# A Minibinder on a Rhodanese Domain: A Worked Example

## The surface and the starting design

The target is a rhodanese domain-containing protein from a Hyphomicrobiales bacterium. The surface that the binder covers is built around one helix, which offers greasy side chains, a lysine toward one end and two acidic residues further along. Beside it lie strand and loop residues that add aromatic rings and polar groups.

Target sequence: MTFKIVALEDIGSDTLLDVREIGEFEAGCFDNAQHVALSKLSLTVDVMQEFDKTHTYILYCVKGMRARNAAQIMRDGGFENVCLLDRGYA

The binder is a minibinder of 87 residues, and its third and fourth helices make the contacts.

Starting design: MKELKEKLKGMSKEEVRKEIEKEMRKLLKELKKMKKNGGSIAQLKKILKELKELLRIAKEFGVDPNKFLPVINEIMEVMGDVMEQLQ

Structure prediction before any mutation:
């Protein structure tokens, strides 16, 4: 249930995931963010089973609720280092 | 896929990444046709299987699968639309 919080200034080269819907992402996002919509995440995690489960992902949305739900889906999919960004984008 | 692996031998990692992305874009094109013309669950499962195999090939040639998240996301968006049509 609890996820590590990472400051935007500290993300370095870790993968930053925007879990908002495509329309929100296209309207604006943090630099270097990759888009993986929460609405598609269960299917996406199935494909990501080929990925390194120890890789660090930092998730964000607008207010934090979608990001936390997304992080839980990824953790349930076996991802070991799923974090939340300290802020959202709006 | 055996033919793809042979084609990739001797290529740089960046060339391998580009070739694999090209194959993923073919899958995306197939999905877009299904969205327009109709598709089946069997066709969607085949695309998912091919996508996973392309990711396995990427790892075999030392390419980080995270490099493909943009094209994977495009594929998942269209796949979701096709799945909704099949309900």
């Amino acid at each position: 249930m609890t996820f590590k919080i990472v400051a935007l200034e500290d993300i370095g080269s870790d993968t930053l995931l925007d879990v908002r819907e495509i329309g929100e992402f296209e309207a604006g996002c943090f630099d270097n963010a990759q888009h993986v919509a929460l609405s598609k995440l269960s299917l996406t995690v199935d494909v990501m089973q080929e990925f390194d489960k120890t890789h660090t992902y930092i998730l964000y949305c607008v207010k934090g609720m979608r990001a936390r739900n997304a992080a839980q889906i990824m953790r349930d999919g076996g991802f070991e280092n799923v974090c939340l960004l300290d802020r959202g984008y709006a | 896929m055996k033919e793809l692996k042979e084609k990739l031998k001797g290529m740089s990692k960046e060339e391998v990444r580009k070739e694999i992305e090209k194959e993923m874009r073919k899958l995306l094109k197939e999905l877009k046709k299904m969205k327009k013309n109709g598709g089946s669950i069997a066709q969607l499962k085949k695309i998912l299987k091919e996508l996973k195999e392309l990711l396995r090939i990427a790892k075999e040639f030392g390419v980080d699968p995270n490099k493909f998240l943009p094209v994977i996301n495009e594929i998942m968006e269209v796949m979701g639309d096709v799945m909704e049509q099949l309900q």

On the target helix, Leu43 and Val47 form the greasy center, with Thr44 between them. Lys40 carries a positive charge, while Asp46 and Glu50 carry negative ones. Phe51 follows in a loop, and Gln34, His35, His55 and Tyr57 line the neighboring surface.

Binder helix 3 sets Leu48 against target Leu43, Leu51 against Val47, and Leu55 against Glu50 and Phe51. Its basic residues face the acids: Lys52 pairs with Asp46, and both Arg56 and Lys59 pair with Glu50. Binder helix 4 brings Met76 to Leu43, Thr44 and Val47, Ile72 to Val47 and Phe51, and Asn66 to Phe51 and Tyr57. Asn73 hydrogen-bonds to His35, and Glu77 forms a salt bridge with Lys40.

No laboratory measurement supports the structures or the outcomes described here; all of them are computed. Each mutant is compared with the working design, meaning the best one so far.

## 1. Methionine 76 to glutamine and methionine 79 to glutamate

This mutant carries two mutations on binder helix 4, and it scores far below the working design. Met76 spans target Leu43, Thr44 and Val47, and Met79 also rests against Leu43. Gln76 keeps only the Leu43 contact, and Glu79 has little more than a glancing one. Contacts made by binder Leu48, Lys59 and Asn73 are lost as well. A likely reason is that an amide and a negative charge are poor substitutes for greasy side chains beside a leucine. The pair cannot be separated here, and the working design stays unchanged.

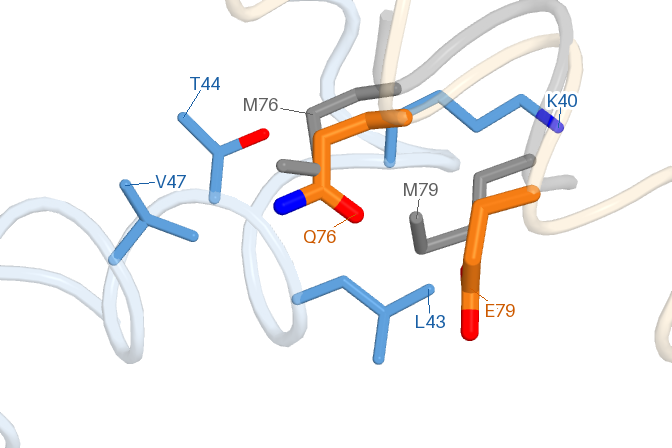
Methionine 76 to glutamine and methionine 79 to glutamate near target Lys40, Leu43, Thr44 and Val47, with the old side chains in gray, the new ones in orange and the target in blue. Throughout, dashed lines are the polar contacts of just the one model drawn; the text follows the consensus of the predictions, so the two can differ.

## 2. Lysine 52 to arginine and methionine 76 to asparagine

Here one mutation falls on helix 3 and the other on helix 4, and together they are predicted to weaken binding. Lys52 pairs with target Asp46 and lies along Val47. Arg52 keeps the positive charge and reaches both Asp46 and Glu50, but gives up the contact with Val47. Asn76 gains a hydrogen bond to Thr44, yet of the three residues that Met76 touches, only Leu43 remains in close packing. The shorter, polar asparagine may fill this greasy area poorly, though the shared result does not show which mutation costs more. Neither is carried forward.

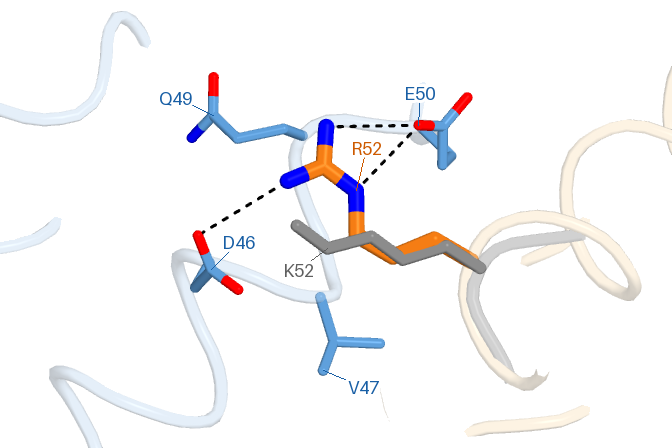
Lysine 52 to arginine near target Asp46, Val47, Gln49 and Glu50.

## 3. Leucine 44 to isoleucine

This single mutation on binder helix 3 is predicted to be neutral. Leu44 has no lasting contact with the target, and neither does Ile44. The two side chains are equally greasy and equal in size, differing only in where they branch, so little change is a reasonable expectation. The working design keeps its leucine.

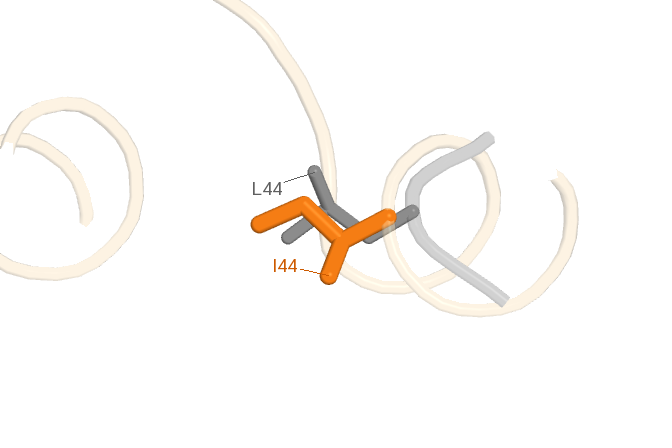
Leucine 44 to isoleucine, at a position with no target residue close enough to be drawn.

## 4. Leucine 48 to histidine

Replacing this helix 3 leucine is predicted to destabilize the complex. Leu48 rests against target Leu43. His48 loses that partner and makes only slight contact with Asp46 and Val47. Lys59 also loses its packing on Glu50, and Met79 its packing on Leu43. Histidine is far more polar than leucine, which probably makes it a weaker partner for this greasy part of the target. Leu48 is retained.

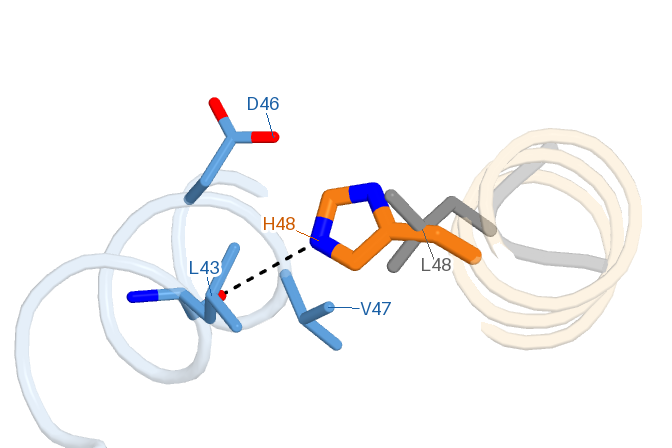
Leucine 48 to histidine near target Leu43, Asp46 and Val47.

## 5. Asparagine 73 to glutamine

The calculation finds no real difference between this helix 4 mutant and the working design. Asn73 both touches target His35 and hydrogen-bonds to it. Gln73 has the same amide group on a chain one carbon longer, and it keeps the contact but not the hydrogen bond. That bond therefore seems to contribute little to the predicted result, at least when a similar polar side chain takes over. Asparagine stays in place.

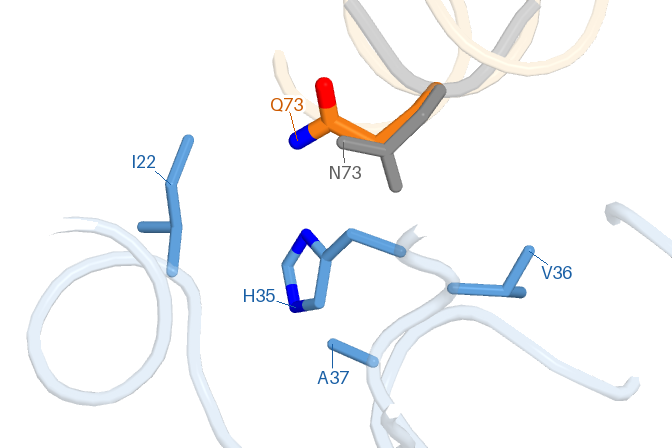
Asparagine 73 to glutamine near target Ile22, His35, Val36 and Ala37.

## 6. Methionine 76 to histidine

On its own, this helix 4 mutation is strongly disfavored by the calculation. The local contacts would not suggest it: His76 still meets target Leu43, Thr44 and Val47, just as Met76 does, and adds a hydrogen bond to Thr44. Elsewhere, Lys59 loses its packing on Glu50 and Asn73 its packing on His35. One plausible inference is that a polar ring is a poor match for a site bordered by leucine and valine, whatever it touches. Met76 remains.

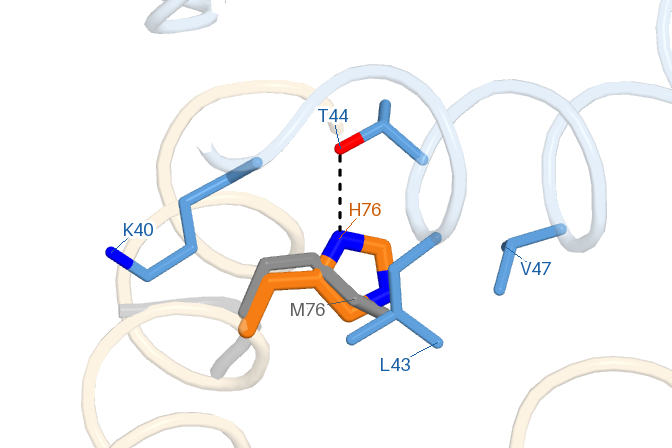
Methionine 76 to histidine near target Lys40, Leu43, Thr44 and Val47.

## 7. Leucine 51 to phenylalanine

A larger greasy side chain on helix 3 is predicted to be highly deleterious. Both Leu51 and Phe51 of the binder rest against target Val47, so the direct contact survives. The losses are among the neighbors: Leu48 leaves Leu43, while Leu55 and Lys59 both lose their packing on Glu50. The bulk of the aromatic ring may be too much for the space available, disturbing the residues around it. The working design keeps Leu51.

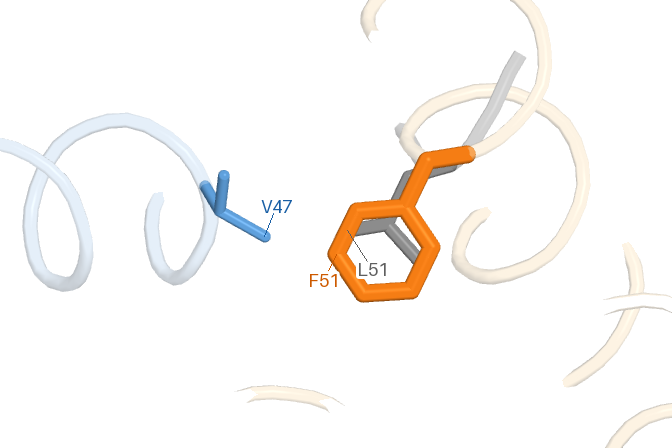
Leucine 51 to phenylalanine near target Val47.

## 8. Isoleucine 72 to valine

This helix 4 mutation trims one carbon from the side chain, and the mutant scores far above the working design. Ile72 packs against target Val47 and Phe51, whereas Val72 has only a light contact with Val47. Other residues shift their contacts. Pro65 now meets Glu50, and the side chain of Asn73 reaches the backbone of His35 and packs against Val36. In exchange, Leu48 gives up Leu43, Asn66 its packing on Tyr57, and Asn73 its packing on His35. The smaller side chain may relieve some crowding, but the contacts alone do not account for so large a gain. Val72 is carried forward into the working design.

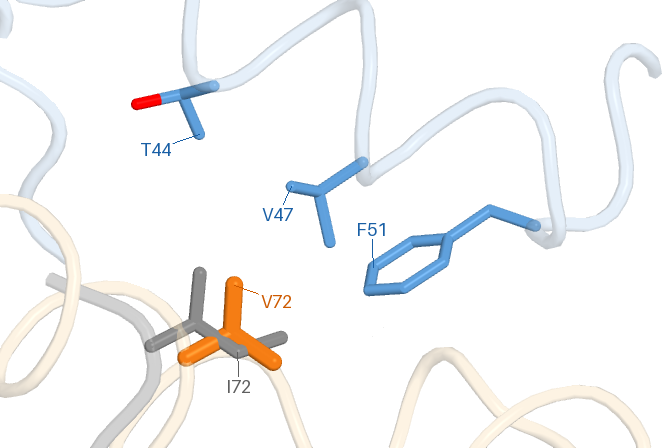
Isoleucine 72 to valine near target Thr44, Val47 and Phe51.

## 9. Asparagine 66 to leucine

Exchanging this polar residue at the start of helix 4 for a greasy one is predicted to be neutral. In the working design, Asn66 lies against target Phe51 and His55 and hydrogen-bonds to Tyr57. Leu66 gives up the hydrogen bond but packs against all three. Met79 regains Leu43, while Pro65 loses Glu50 and Leu69 loses Met48. Greasy contact with the aromatic rings may roughly repay the missing hydrogen bond. Asn66 is kept.

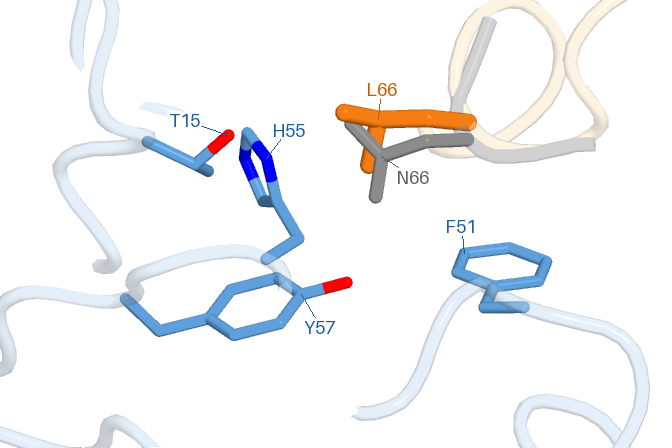
Asparagine 66 to leucine near target Thr15, Phe51, His55 and Tyr57.

## 10. Leucine 55 to lysine and asparagine 73 to aspartate

These two mutations, one on each contacting helix, are together predicted to weaken binding severely. Leu55 packs against target Glu50 and Phe51, and Asn73 hydrogen-bonds to both the side chain and the backbone of His35 while also touching Val36. In the mutant, the model does not place either new side chain reliably, so no replacement contacts can be read from it. Putting a charge where leucine meets Phe51 is a plausible source of trouble, but the new aspartate could also contribute. Both positions revert to the working design.

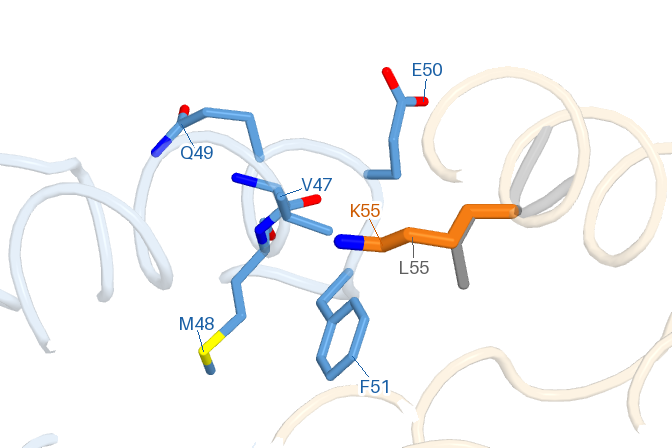
Leucine 55 to lysine, with the variant laid onto the earlier design's pose, near target Val47, Met48, Gln49, Glu50 and Phe51.

## 11. Arginine 56 to asparagine

Removing this positive charge from helix 3 gives a mutant that scores below the working design. Arg56 packs against target Glu50 and forms a salt bridge with it. Asn56 is shorter and uncharged, and has only marginal contact with the same residue. Lys59 loses its hydrogen bond to the Glu50 backbone too, while Leu55 gains a contact with Val47. The simplest inference is that the lost charge pairing matters more than the added greasy contact. Arg56 stays.

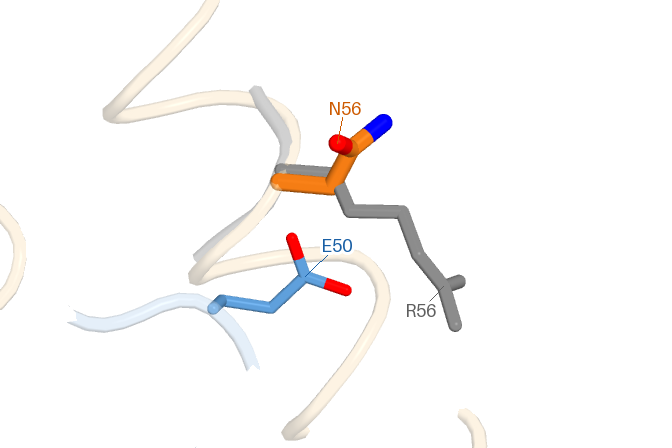
Arginine 56 to asparagine near target Glu50.

## 12. Asparagine 66 to tyrosine and proline 70 to leucine

With these two helix 4 mutations, the complex is predicted to be strongly destabilized. Asn66 touches target Phe51 and His55 and hydrogen-bonds to Tyr57. Tyr66 turns to other partners, packing against Thr15 and His55 and hydrogen-bonding to Thr15. At position 70, proline and leucine alike make only slight contact with Gln34. Lys52, on the other contacting helix, loses Val47. Tyrosine is much bulkier than asparagine and may fit badly at position 66, but the proline replacement cannot be cleared of blame. The working design is unchanged.

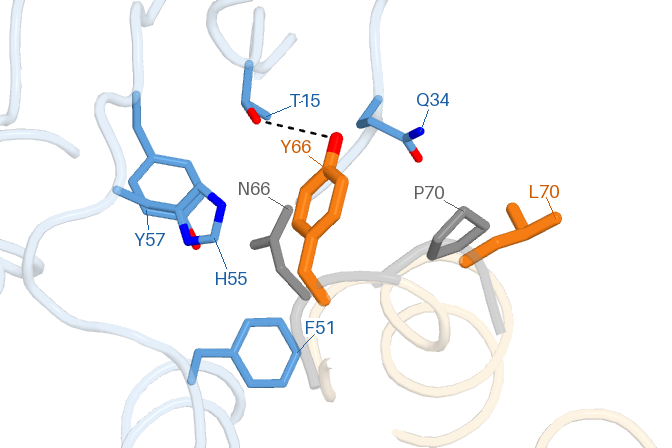
Asparagine 66 to tyrosine and proline 70 to leucine near target Thr15, Gln34, Phe51, His55 and Tyr57.

## 13. Asparagine 73 to serine and methionine 79 to leucine

This pair of helix 4 mutations is predicted to strengthen binding, by a clear margin. Asn73 hydrogen-bonds to the side chain and backbone of target His35 and packs against Val36; the smaller Ser73 keeps only the hydrogen bond to the backbone. Leu79 touches target Leu43 as lightly as Met79 does. New contacts appear further along the helix, where Asp81 forms a salt bridge with Lys40 and Met83 packs against Leu43. These additions may help to explain the gain, but the credit cannot be divided between the two mutations. Ser73 and Leu79 both join Val72 in the working design.

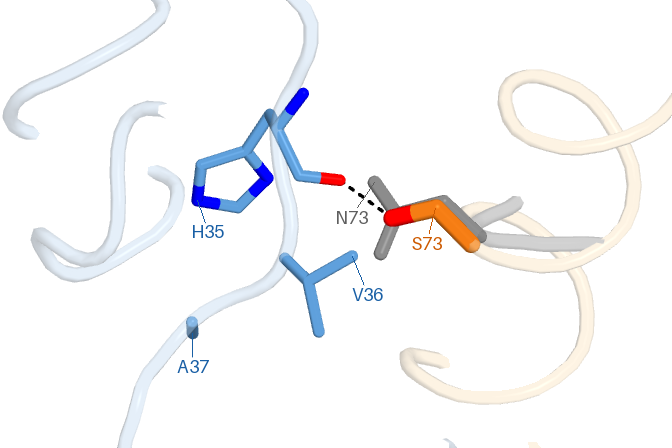
Asparagine 73 to serine near target His35, Val36 and Ala37.

## 14. Aspartate 64 to proline

Changing this residue in the loop before helix 4 leaves the predicted outcome essentially where it was. Asp64 hydrogen-bonds to target His55, and Pro64 has no lasting contact with the target. Lys59 also loses its packing on Glu50, while Asn66 gains a hydrogen bond to the backbone of target Asp52. That new bond may offset part of the loss. Asp64 is kept.

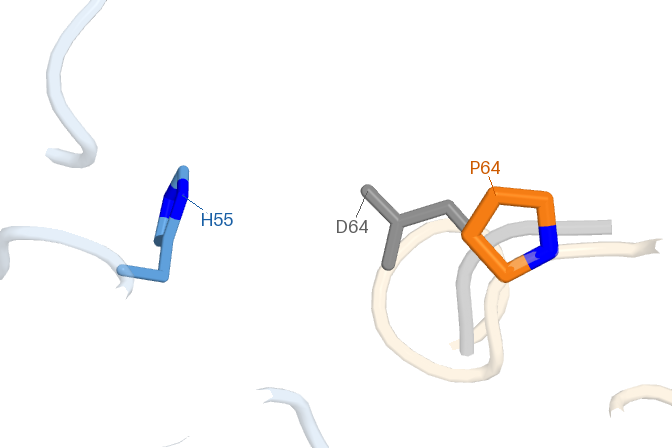
Aspartate 64 to proline near target His55.

## 15. Leucine 51 to tyrosine

This helix 3 mutation is predicted to be severely deleterious. Leu51 rests against target Val47, but Tyr51 holds no dependable contact with the target, and neighboring Lys52 also loses Val47. Tyrosine, like the phenylalanine tried here earlier, is larger than leucine, so excess bulk is an explanation that fits both results. Leu51 remains in the working design.

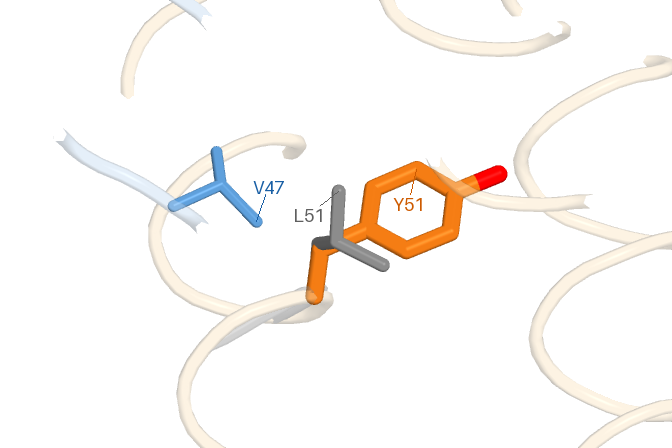
Leucine 51 to tyrosine near target Val47.

## 16. Leucine 55 to methionine and glutamate 77 to aspartate

Both mutations look conservative, yet the mutant carrying them falls far below the working design. Met55 does well on contacts, keeping target Glu50 and Phe51 and adding Val47. Asp77 does not: Glu77 packs against Ile22 and Lys40 and forms a salt bridge with Lys40, while the aspartate has only faint contact with Ile22, His35 and Lys40. Lys59 also loses its hydrogen bond to the Glu50 backbone. Aspartate is one carbon shorter than glutamate, which may leave its charge short of Lys40, although a cost from Met55 cannot be excluded. Neither mutation is kept.

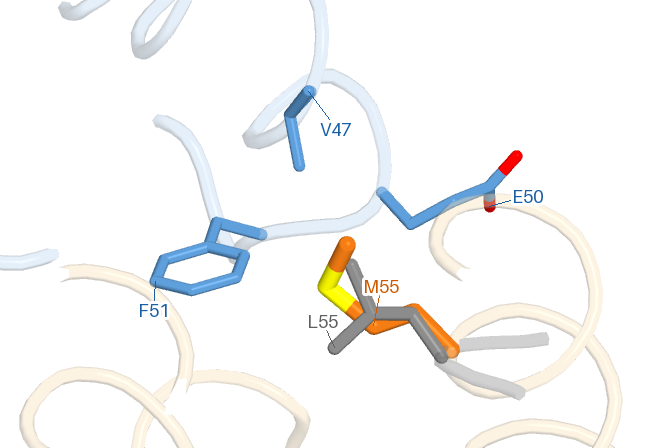
Leucine 55 to methionine near target Val47, Glu50 and Phe51.

## 17. Glutamate 21 to valine

On binder helix 2, replacing a charged residue with a greasy one is predicted to be neutral. Neither Glu21 nor Val21 makes a lasting contact with the target. With no target partner to lose, the change in charge has no evident effect on the predicted interface. Glu21 stays.

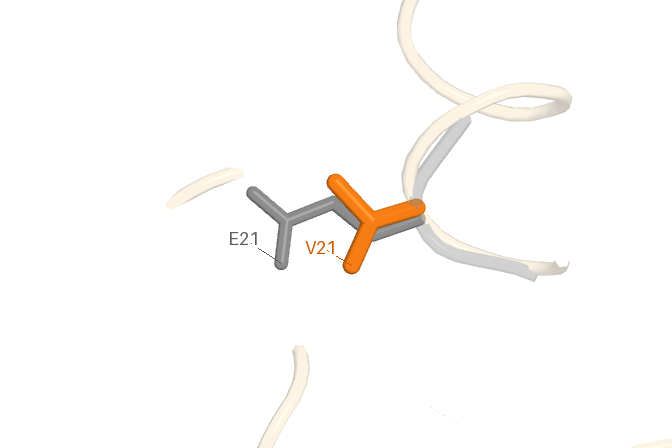
Glutamate 21 to valine, at a position with no target residue close enough to be drawn.

## 18. Glutamate 14 to lysine

This mutation reverses a charge on helix 2, and the mutant scores level with the working design. Glu14 has no steady partner on the target, and Lys14 finds none. Distance from the interface is the likely reason that even a reversed charge passes almost unnoticed. The glutamate is retained.

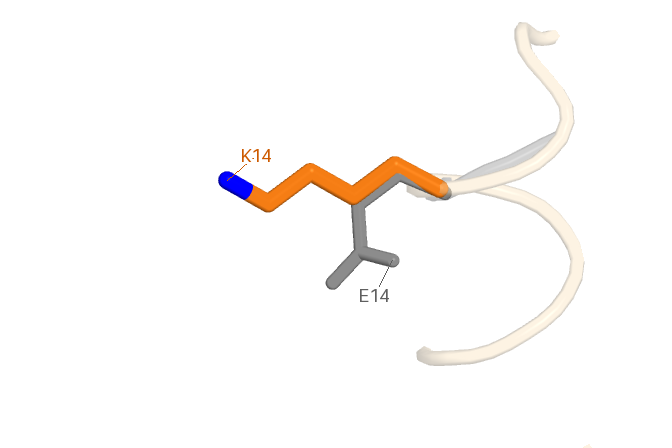
Glutamate 14 to lysine, at a position with no target residue close enough to be drawn.

## The final design

The best design overall is the one reached with mutant 13. It differs from the start by three mutations: isoleucine 72 to valine, asparagine 73 to serine and methionine 79 to leucine. It is predicted to bind far better than the starting design.

Final design: MKELKEKLKGMSKEEVRKEIEKEMRKLLKELKKMKKNGGSIAQLKKILKELKELLRIAKEFGVDPNKFLPVVSEIMEVLGDVMEQLQ

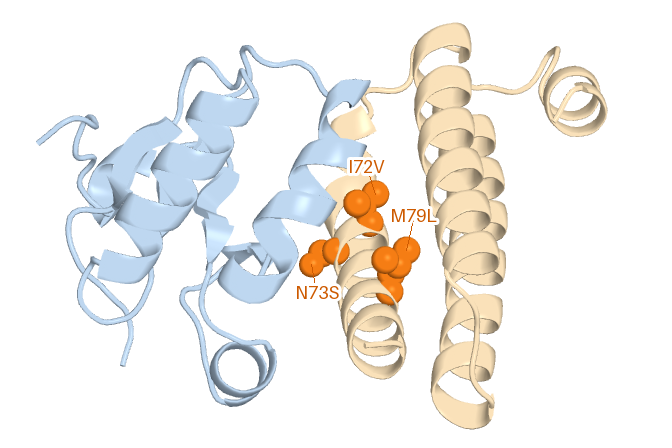
The whole final complex, with the target in pale blue, the binder in pale orange and the side chains that differ from the start shown as orange spheres.

## What this target asks of a binder

The predictions favor a greasy center flanked by matched charges. Against target Leu43, Thr44 and Val47, they favor methionine at binder position 76. Histidine is strongly disfavored there on its own, and glutamine and asparagine appear only in mutants that lose ground alongside a second mutation. Against Val47, position 51 favors leucine, since both larger aromatic residues do badly. Position 72 favors the smaller valine over isoleucine.

Leucine at position 55 meets Glu50 and Phe51, and both mutants that replace it score far lower. Each carries another mutation, however, so the preference is likely rather than isolated. Leucine at 48 is favored over histidine in the starting design, although its contact with Leu43 is absent from the final one.

Near the acidic residues of the target, positive charge is favored. Arg56 pairs with Glu50, and losing it is predicted to weaken binding. Lys52 and Lys59 make similar pairings with Asp46 and Glu50, but no mutation tests either one alone. Near Lys40, the final design places Glu77 and Asp81. Shortening Glu77 to aspartate coincides with a large predicted loss, again with a second mutation present.

The edge near His35, His55 and Tyr57 is more forgiving. Position 66 accepts asparagine or leucine, while tyrosine fares badly in company with a change at 70. Position 73 accepts asparagine or glutamine, and serine belongs to a favored pair. Position 64 tolerates the loss of its hydrogen bond to His55.

What the predictions advise against is polar side chains in the greasy center, added bulk at position 51 and the removal of positive charge facing Glu50. A longer list of contacts is not a dependable guide either: histidine 76 keeps every contact of the methionine and still falls far behind, while valine 72 touches less than isoleucine and comes out far ahead.